The target is a transcriptional regulator with an XRE-family helix-turn-helix domain, from Amycolatopsis, and the sequence used may be just one domain of it. The site was a mostly helical surface, with loops at both ends of the chain.

Target sequence: MHEATPELGAALRAARKNAHWGVRELARRVGVHPAVISSWELGHRTPKPLDVAGILGALGVVGEQRQWILRMALTADLDRSLPGG

Starting antibody Fv: VH: EVQLQESGPSLVKPSQTLSLTCSVTGDSITNFPWSWIRKFPGNKLEYMGYISASGSTIYHPSLKSRISITRDTSKNQYYLQLNSVTTEDTATYYCARPPYDYWGQGTSVTVSS VL: DIVLTQSPATLSVTPGDSVSLSCRASQSVKNILHWYQQKSHESPRLLIKYDGTLESGIPSRFSGSGSGTDFTLSINSVETEDFGMYFCQQSRPRLATFGGGTKLEIK

In silico complex, binder last:
């Protein structure tokens, strides 16, 4: 049971909103459909660490906030290394 | 530099509501989750709950019926309300940022008649 | 709920001794466990984050090891400023919990 995905999604949504970006602009910048961004933010899908790094780079998130969010992404990815399905 | 400071009453009567404020400087509270933690007499720490960067809350199950954590982003403050307190709620209350690398100084609260 | 059990409850040592403090989790917390020091009348101070990453400004005599359920904080050559309480803390996935603490005191 992966409970970390909603917190990662909430952090990504907050970072996007704090940068004053819309979902469509972020999706364009990182090269995905806007529905993918929404799914990640709501915790319906778990982004890979590389996707998270791309998002944070696009949003200009640096320092301790970047480290915190990437750590969550790495933890979520580690939990998926042996998927149950 | 991020700094956190708790404020509120040091004495609360049983059955009343404990209300505390955490004032944050050096960063926007919308960038991180923010938590309340308390230390009981005897040095036991309890994580009470947090408010996420997006404003959603998660509470310790034993407190869920009595606790509320809120924030005011325009003041860069977040708050604790703990209803129906008893002497067992006597503790030092801390605000903190996860990972818990920034803590307030703590505020001592006594629940007594 | 994940319960963290710290042992021993009290550890009496002479400055210069090397010590290990134990934290055992009731279920796996992967590699996400933090260690804090708290001295009298002070706020907790983060020492080790995750499974061994030393927080900036913390002396290298502190180290953390372990994963899953068994974690250790080691202090190589204890100094007088090291006496106080030590707590482990996990934050997987949604709700943090703390261990009961180990008191490090002078013999």
């Amino acid at each position: 049971m992966h409970e970390a995905t909603p917190e990662l999604g909430a952090a990504l949504r907050a970072a996007r909103k704090n940068a004053h970006w819309g979902v469509r602009e972020l999706a364009r910048r990182v090269g995905v459909h806007p529905a993918v961004i929404s799914s990640w933010e709501l915790g319906h899908r778990t982004p890979k660490p590389l996707d998270v790094a791309g998002i944070l780079g696009a949003l200009g998130v640096v320092g301790e906030q970047r480290q915190w969010i990437l750590r969550m992404a790495l933890t979520a990815d580690l939990d998926r290394s042996l998927p149950g399905g | 530099e991020v700094q956190l400071q708790e404020s509120g009453p040091s004495l609360v009567k049983p059955s009343q509501t404990l209300s505390l404020t955490c004032s944050v400087t050096g960063d926007s509270i919308t960038n991180f989750p923010w938590s309340w933690i308390r230390k009981f007499p005897g040095n036991k720490l309890e994580y009470m709950g947090y408010i996420s960067a997006s404003g959603s809350t998660i509470y310790h199950p034993s407190l869920k019926s009595r606790i509320s954590i809120t924030r005011d982003t325009s003041k860069n403050q977040y708050y604790l309300q703990l209803n129906s307190v008893t002497t067992e709620d006597t503790a030092t209350y801390y605000c903190a940022r996860p990972p818990y690398d920034y803590w307030g100084q703590g505020t001592s609260v006594t629940v007594s008649s | 709920d994940i319960v963290l059990t710290q042992s021993p409850a009290t550890l009496s040592v002479t400055p210069g001794d090397s010590v290990s403090l134990s934290c055992r989790a009731s279920q796996s917390v992967k590699n996400i466990l933090h260690w804090y020091q708290q001295k009298s009348h002070e706020s907790p101070r983060l020492l080790i984050k995750y499974d061994g990453t030393l927080e900036s400004g913390i002396p290298s005599r502190f180290s953390g090891s372990g994963s899953g359920t068994d974690f250790t904080l080691s202090i190589n050559s204890v100094e007088t400023e090291d006496f106080g309480m030590y707590f482990c803390q996990q934050s997987r996935p949604r709700l943090a919990t703390f261990g009961g603490g180990t008191k490090l005191e002078i013999k």

Structures and binding outcomes here were all predicted by a model, and none was measured in an assay. Antibody residues are marked HC (heavy chain) or LC (light chain) and numbered sequentially along each chain. Unmarked residues belong to the target.

## Trial 1: HC 31 and 33, LC 92

Together, HC p.Asn31Leu, HC p.Pro33Val and LC p.Arg92Lys seemed to diminish predicted affinity greatly. HC Asn31 had hydrogen-bonded to Asn18 and Gln65, HC Pro33 had rested against Trp68, and LC Arg92 had no stable partner. The model could not place the variant reliably, and no single mutation could be blamed.

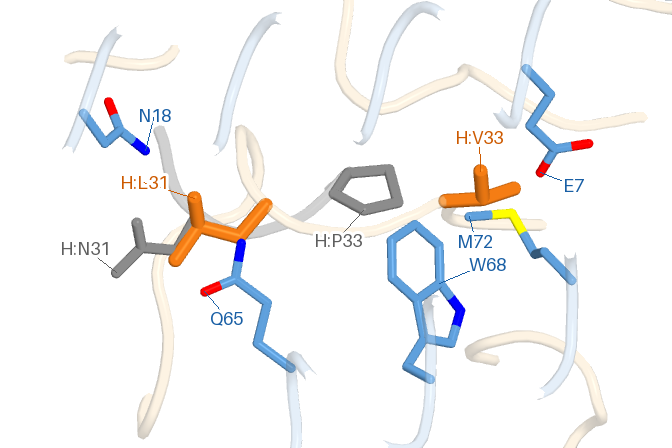
HC p.Asn31Leu and HC p.Pro33Val with Asn18, Gln65 and Trp68, showing old side chains in gray, new ones in orange and target residues in blue. Each close-up shows one of several predicted models, with close polar atoms joined by dashes; a bond that most other predictions lack is treated as absent in the text.

## Trial 2: HC 32 and 50

Predicted binding after HC p.Phe32Asn and HC p.Tyr50Trp was much weaker. The HC Phe32 ring in CDR-H1 had lain against Glu64, Gln65 and Trp68, while HC Tyr50 only grazed Glu7. Again no dependable arrangement emerged. Losing that broad aromatic surface was a plausible cause, though the bulkier tryptophan may have contributed.

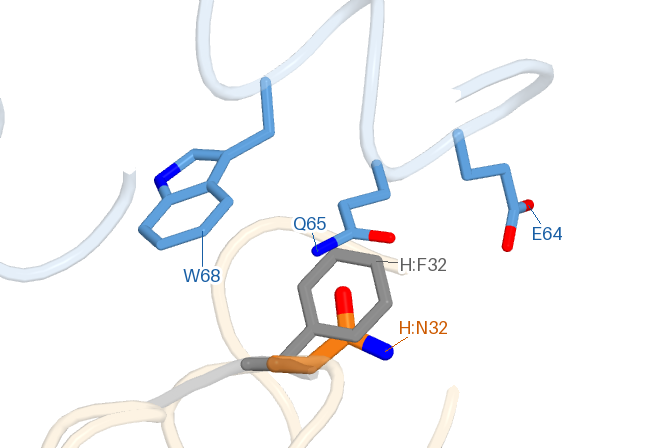
HC p.Phe32Asn, laid onto the earlier design's pose, with Glu64, Gln65 and Trp68.

## Trial 3: HC 52

On this prediction, HC p.Ser52Val would make binding weaker. The CDR-H2 serine had just brushed Ala10, whereas valine pressed against both Ala10 and Glu7. Elsewhere, HC Thr30 lost its hydrogen bonds to Asn18. The added nonpolar contact apparently did not make up for them.

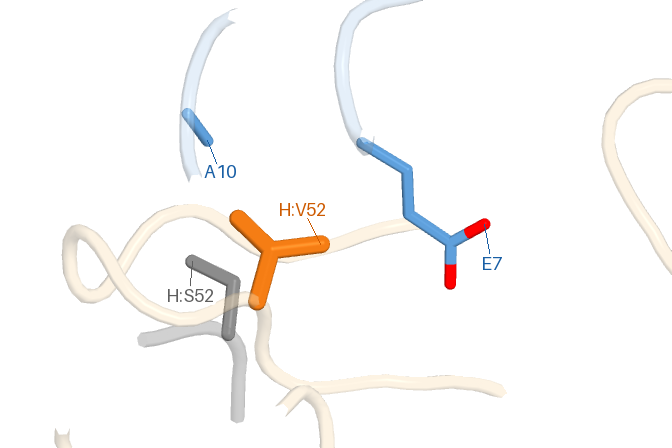
HC p.Ser52Val with Glu7 and Ala10.

## Trial 4: HC 102, LC 50

Under HC p.Tyr102Lys and LC p.Tyr50Asp, modelled binding was about the same. LC Asp50 kept the tyrosine's contact with Arg71 and added a salt bridge. However, HC Lys102 hardly reached Glu64, which HC Tyr102 had hydrogen-bonded to, and LC Lys49 now sat near the like-charged Arg71. Gains and losses may have cancelled, and the starting design remained the best so far.

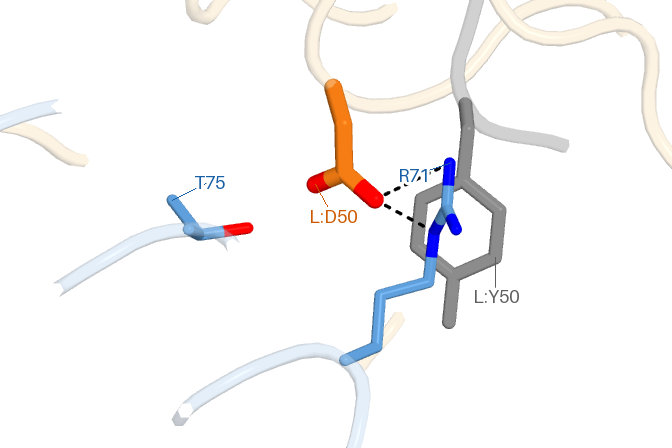
LC p.Tyr50Asp with Arg71 and Thr75.

## Trial 5: HC 97

HC p.Arg97Leu seemed to diminish computed affinity sharply. This CDR-H3 arginine had formed a salt bridge with Glu64, and with leucine the model found no convincing placement. HC Asp101 also lay close to Glu64, so the arginine probably both held the target and offset the repulsion between those acids.

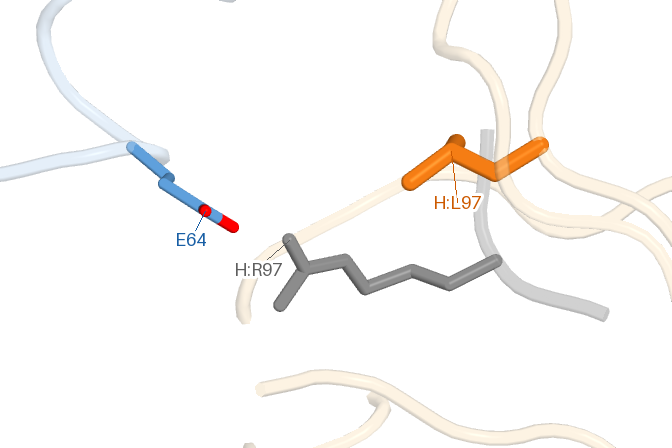
HC p.Arg97Leu with Glu64.

## Trial 6: HC 30 and 31, LC 92

Binding after HC p.Thr30Leu, HC p.Asn31Leu and LC p.Arg92Glu was predicted to be weaker. Leucine side chains cannot hydrogen-bond, and the CDR-H1 bonds to Asn18 and Gln65 gave way to simple contact with Ala14, Asn18 and Gln65. LC Glu92 grazed Met1 and Asp79. The antibody also shifted, bringing HC Asp27 near Glu64, so both lost bonds and charge repulsion may have mattered.

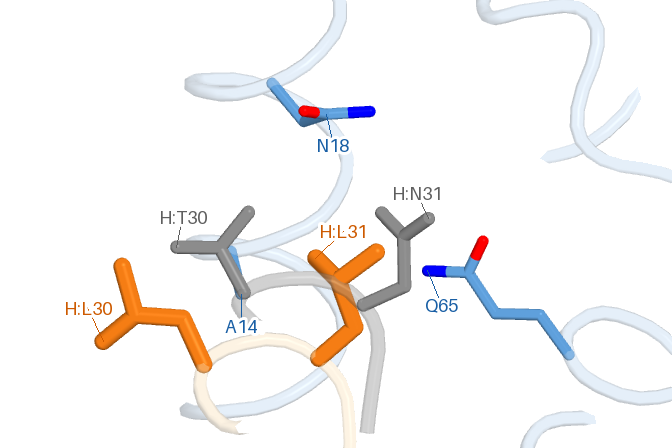
HC p.Thr30Leu and HC p.Asn31Leu with Ala14, Asn18 and Gln65.

## Trial 7: LC 30 and 53

On this prediction, LC p.Lys30Arg with LC p.Thr53Glu would make binding stronger. In CDR-L1, arginine preserved the lysine's salt bridge to Asp79. In CDR-L2, where threonine had no steady partner, the longer, negatively charged glutamate reached Arg71. That new salt bridge was the likeliest explanation, although neither mutation was tested alone. Both were carried forward.

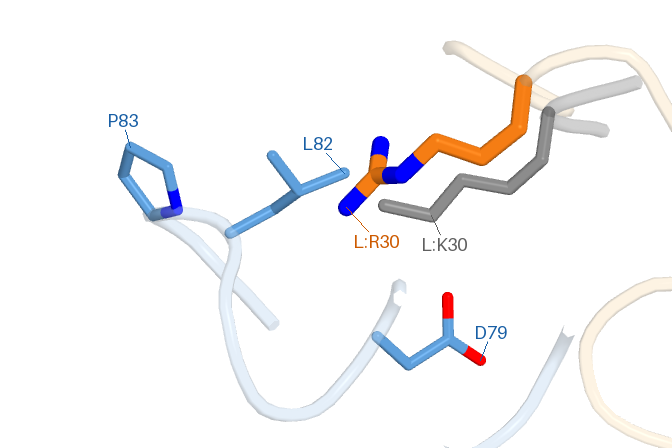
LC p.Lys30Arg with Asp79, Leu82 and Pro83.

## Trial 8: LC 93

Under LC p.Pro93Gln, predicted binding was better. The proline had made no lasting contact, and glutamine only skimmed His2, but neighbouring LC Arg94 gained a salt bridge to Glu7. Proline restricts the backbone, so replacing it may have let CDR-L3 settle closer to the target. This became the best design so far.

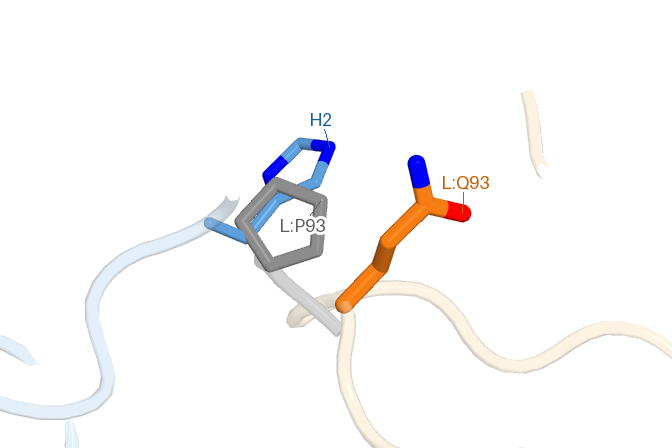
LC p.Pro93Gln with His2.

## Trial 9: HC 52, LC 32

HC p.Ser52Asn and LC p.Ile32Gln seemed to enhance modelled affinity. Asparagine's amide hydrogen-bonded to Glu7, which serine had only grazed, while LC Gln32 touched Thr75 as lightly as isoleucine had. HC Ser54 also gained a hydrogen bond to the Ala10 backbone, and HC Pro99 and LC Arg30 met Trp68 and Gly85, respectively. The contacts pointed toward CDR-H2 without isolating its share. Both mutations were kept.

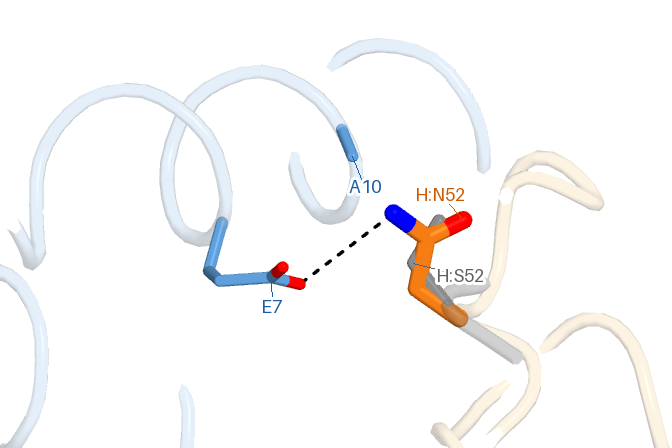
HC p.Ser52Asn with Glu7 and Ala10.

## Trial 10: HC 31 and 52

Computed binding after HC p.Asn31Asp and HC p.Asn52His was weaker. HC Asp31 stayed with Gln65 but lost the hydrogen bond to Asn18. HC His52 kept the bond to Glu7 and leaned on Ala10, while HC Ser54 lost its hold there. The larger ring may have crowded out its neighbour.

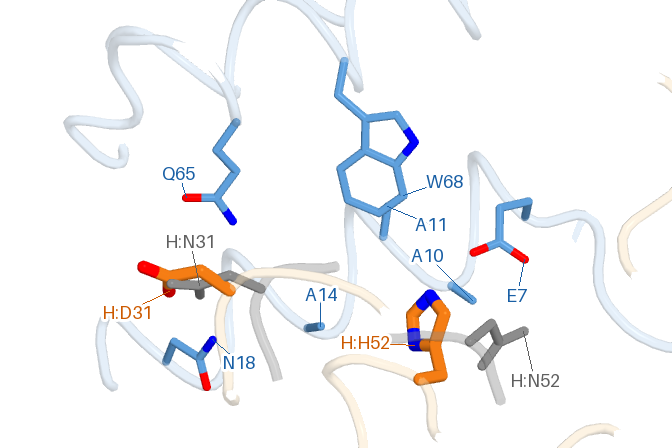
HC p.Asn31Asp and HC p.Asn52His with Glu7, Ala10, Asn18 and Gln65.

## Trial 11: HC 53

On this prediction, HC p.Ala53Pro would make binding weaker. Like alanine, proline made only glancing contact with Ala10, Ala11 and Ala14. HC Ser54 lost its hydrogen bond and contact with Ala10, and LC Arg30 fitted less closely against Asp79. The rigid proline may have held the adjacent serine out of position.

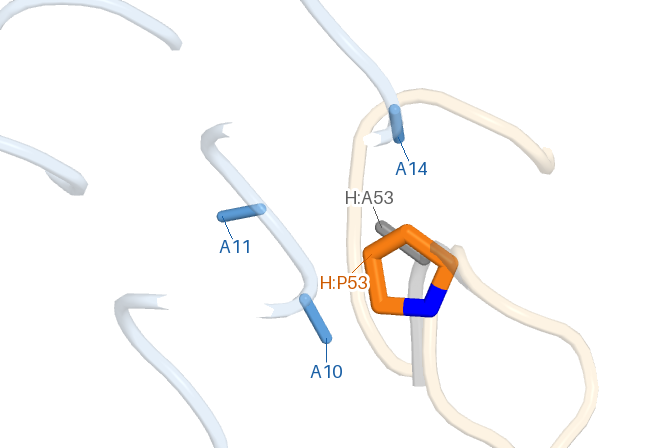
HC p.Ala53Pro with Ala10, Ala11 and Ala14.

## Trial 12: HC 34, 53 and 54

Under HC p.Trp34Tyr, HC p.Ala53Pro and HC p.Ser54Ala, predicted binding was better. This time HC Pro53 nestled against Ala11 and Trp68, and HC Ala54 lay against Ala10 without the serine's hydrogen bond. Neither residue at HC 34 made steady target contact. The gain came despite lost backbone hydrogen bonds from HC Thr30 and HC Asn31, and lost contact between HC Pro99 and Trp68.

Since proline alone had hurt, the result depended on one or both companions, perhaps because they let CDR-H2 fit this nonpolar patch. All three were carried forward.

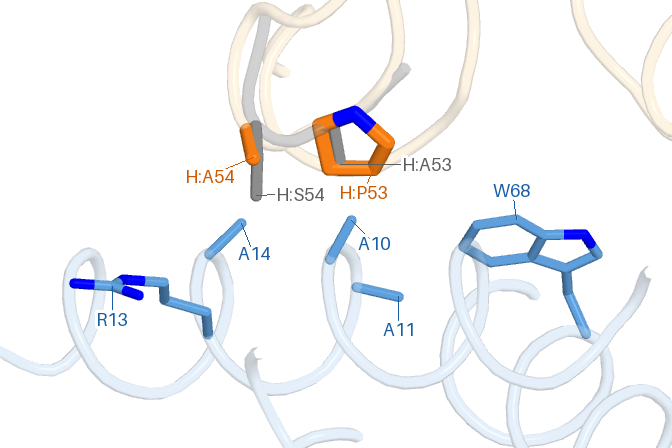
HC p.Ala53Pro and HC p.Ser54Ala with Ala10, Ala11 and Trp68.

## Trial 13: LC 92 and 94

LC p.Arg92Lys and LC p.Arg94Ile seemed to diminish predicted affinity. LC Arg92 had by now formed a salt bridge with Asp79, which the shorter lysine did not reproduce. LC Ile94 kept a backbone hydrogen bond to Glu3 but traded contact with Glu7 for Glu3. This acidic stretch appeared to suit arginine's reach and charge.

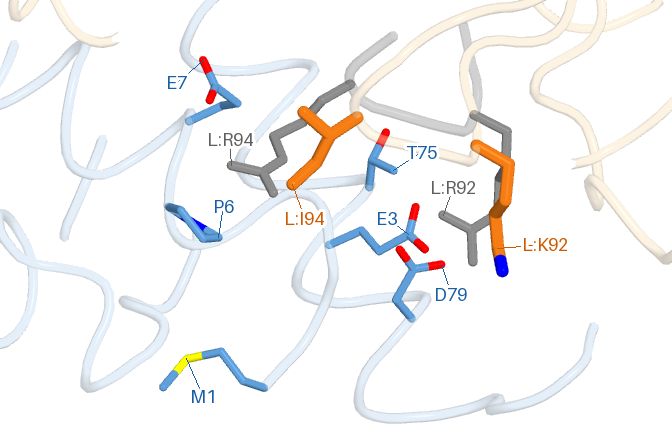
LC p.Arg92Lys and LC p.Arg94Ile with Glu3, Glu7 and Asp79.

## Trial 14: HC 52 and 102

Modelled binding after HC p.Asn52Phe and HC p.Tyr102Ile was far weaker. HC Phe52 touched Glu7 but could not replace asparagine's hydrogen bond, and HC Ile102 lost the tyrosine's bond and contact with Glu64. Hydrogen bonds from HC Tyr50 to Glu7 and HC Thr30 to Asn18 also vanished. Leaving both glutamates with fewer polar partners was probably costly.

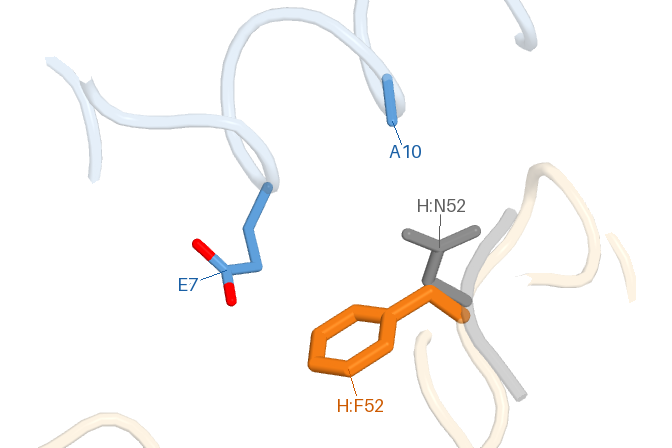
HC p.Asn52Phe with Glu7 and Ala10.

## Trial 15: HC 52, LC 30

On this prediction, HC p.Asn52His with LC p.Arg30Ile would make binding much weaker. LC Arg30 had paired with Asp79, hydrogen-bonded to the Leu82 backbone and lain along Leu78 and Gly85. Isoleucine merely brushed the two leucines. HC His52 gave up the Glu7 bond to sit against Ala10 and Ala11, which HC Pro53 and HC Ala54 no longer held. Hydrogen bonds gained elsewhere evidently did not compensate.

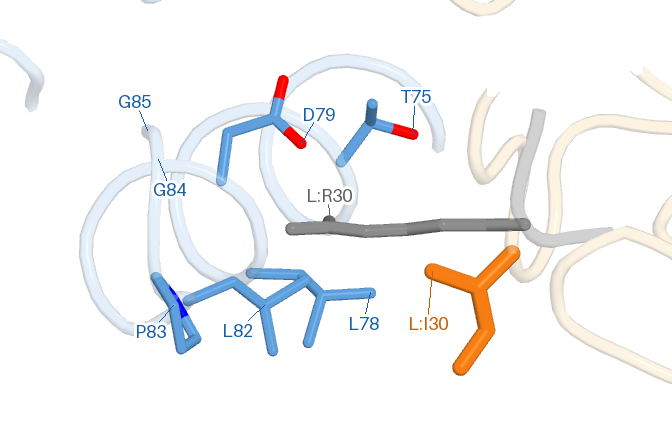
LC p.Arg30Ile with Leu78, Asp79, Leu82 and Gly85.

## Trial 16: HC 97, LC 30

Under HC p.Arg97Leu and LC p.Arg30Gly, predicted binding was far worse. Neither replacement held onto the target, so the salt bridges to Glu64 and Asp79 both disappeared. New contacts from HC Tyr100 to Glu64 and LC Gln32 to Thr75 did not rescue it. HC p.Arg97Leu had already been very damaging alone, leaving the glycine's share uncertain.

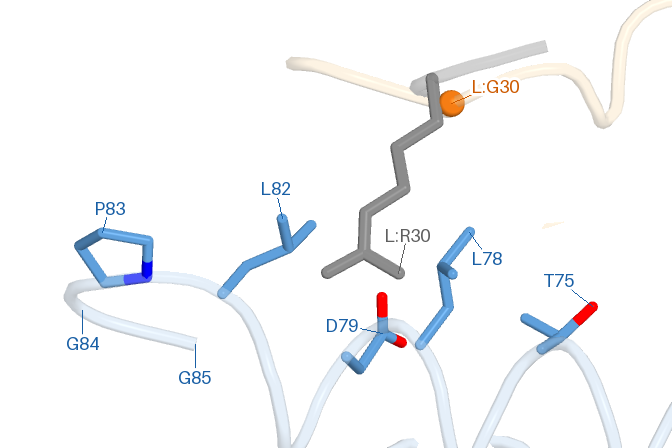
LC p.Arg30Gly with Leu78, Asp79, Leu82 and Gly85.

## The final design

The best design overall came from trial 12. It was predicted to bind far better than the start, with a confidently modelled interface. It carried HC p.Trp34Tyr, p.Ser52Asn, p.Ala53Pro and p.Ser54Ala, plus LC p.Lys30Arg, p.Ile32Gln, p.Thr53Glu and p.Pro93Gln.

Final sequence: VH: EVQLQESGPSLVKPSQTLSLTCSVTGDSITNFPYSWIRKFPGNKLEYMGYINPAGSTIYHPSLKSRISITRDTSKNQYYLQLNSVTTEDTATYYCARPPYDYWGQGTSVTVSS VL: DIVLTQSPATLSVTPGDSVSLSCRASQSVRNQLHWYQQKSHESPRLLIKYDGELESGIPSRFSGSGSGTDFTLSINSVETEDFGMYFCQQSRQRLATFGGGTKLEIK

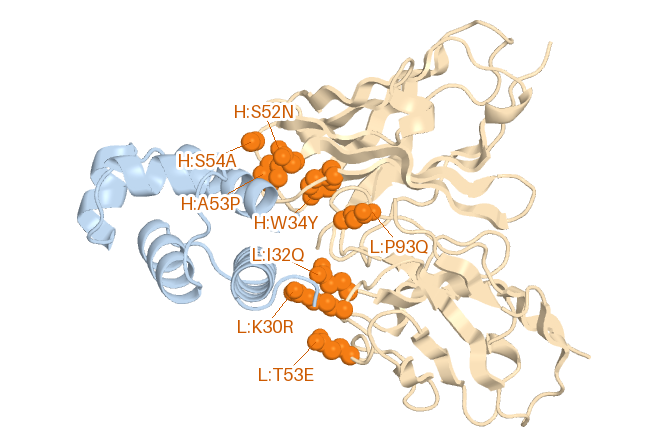
The final complex, with the target in pale blue, the antibody in pale orange and side chains that differ from the start as orange spheres.

## What this target wants

The predictions favored long, oppositely charged partners for the target's charges: arginine at HC 97 for Glu64, arginines at LC 30 and 92 for Asp79, and glutamate at LC 53 for Arg71. Evidence was clearest for HC Arg97, the only one of these tested alone. Near Glu3 and Glu7, they favored LC Arg94 with glutamine rather than proline beside it at LC 93.

They also favored hydrogen-bonding side chains, with HC Asn52 and HC Tyr50 facing Glu7, HC Tyr102 facing Glu64, and HC Thr30 and HC Asn31 near Asn18 and Gln65. Nonpolar residues suited Trp68, Ala10 and Ala11, which were covered by HC Phe32, Pro33, Pro53 and Ala54, though HC Pro53 helped only as part of a combination.

The changes to avoid, on these predictions, were replacing salt-bridging or hydrogen-bonding residues with hydrophobic ones, and putting valine or a bulky ring at HC 52.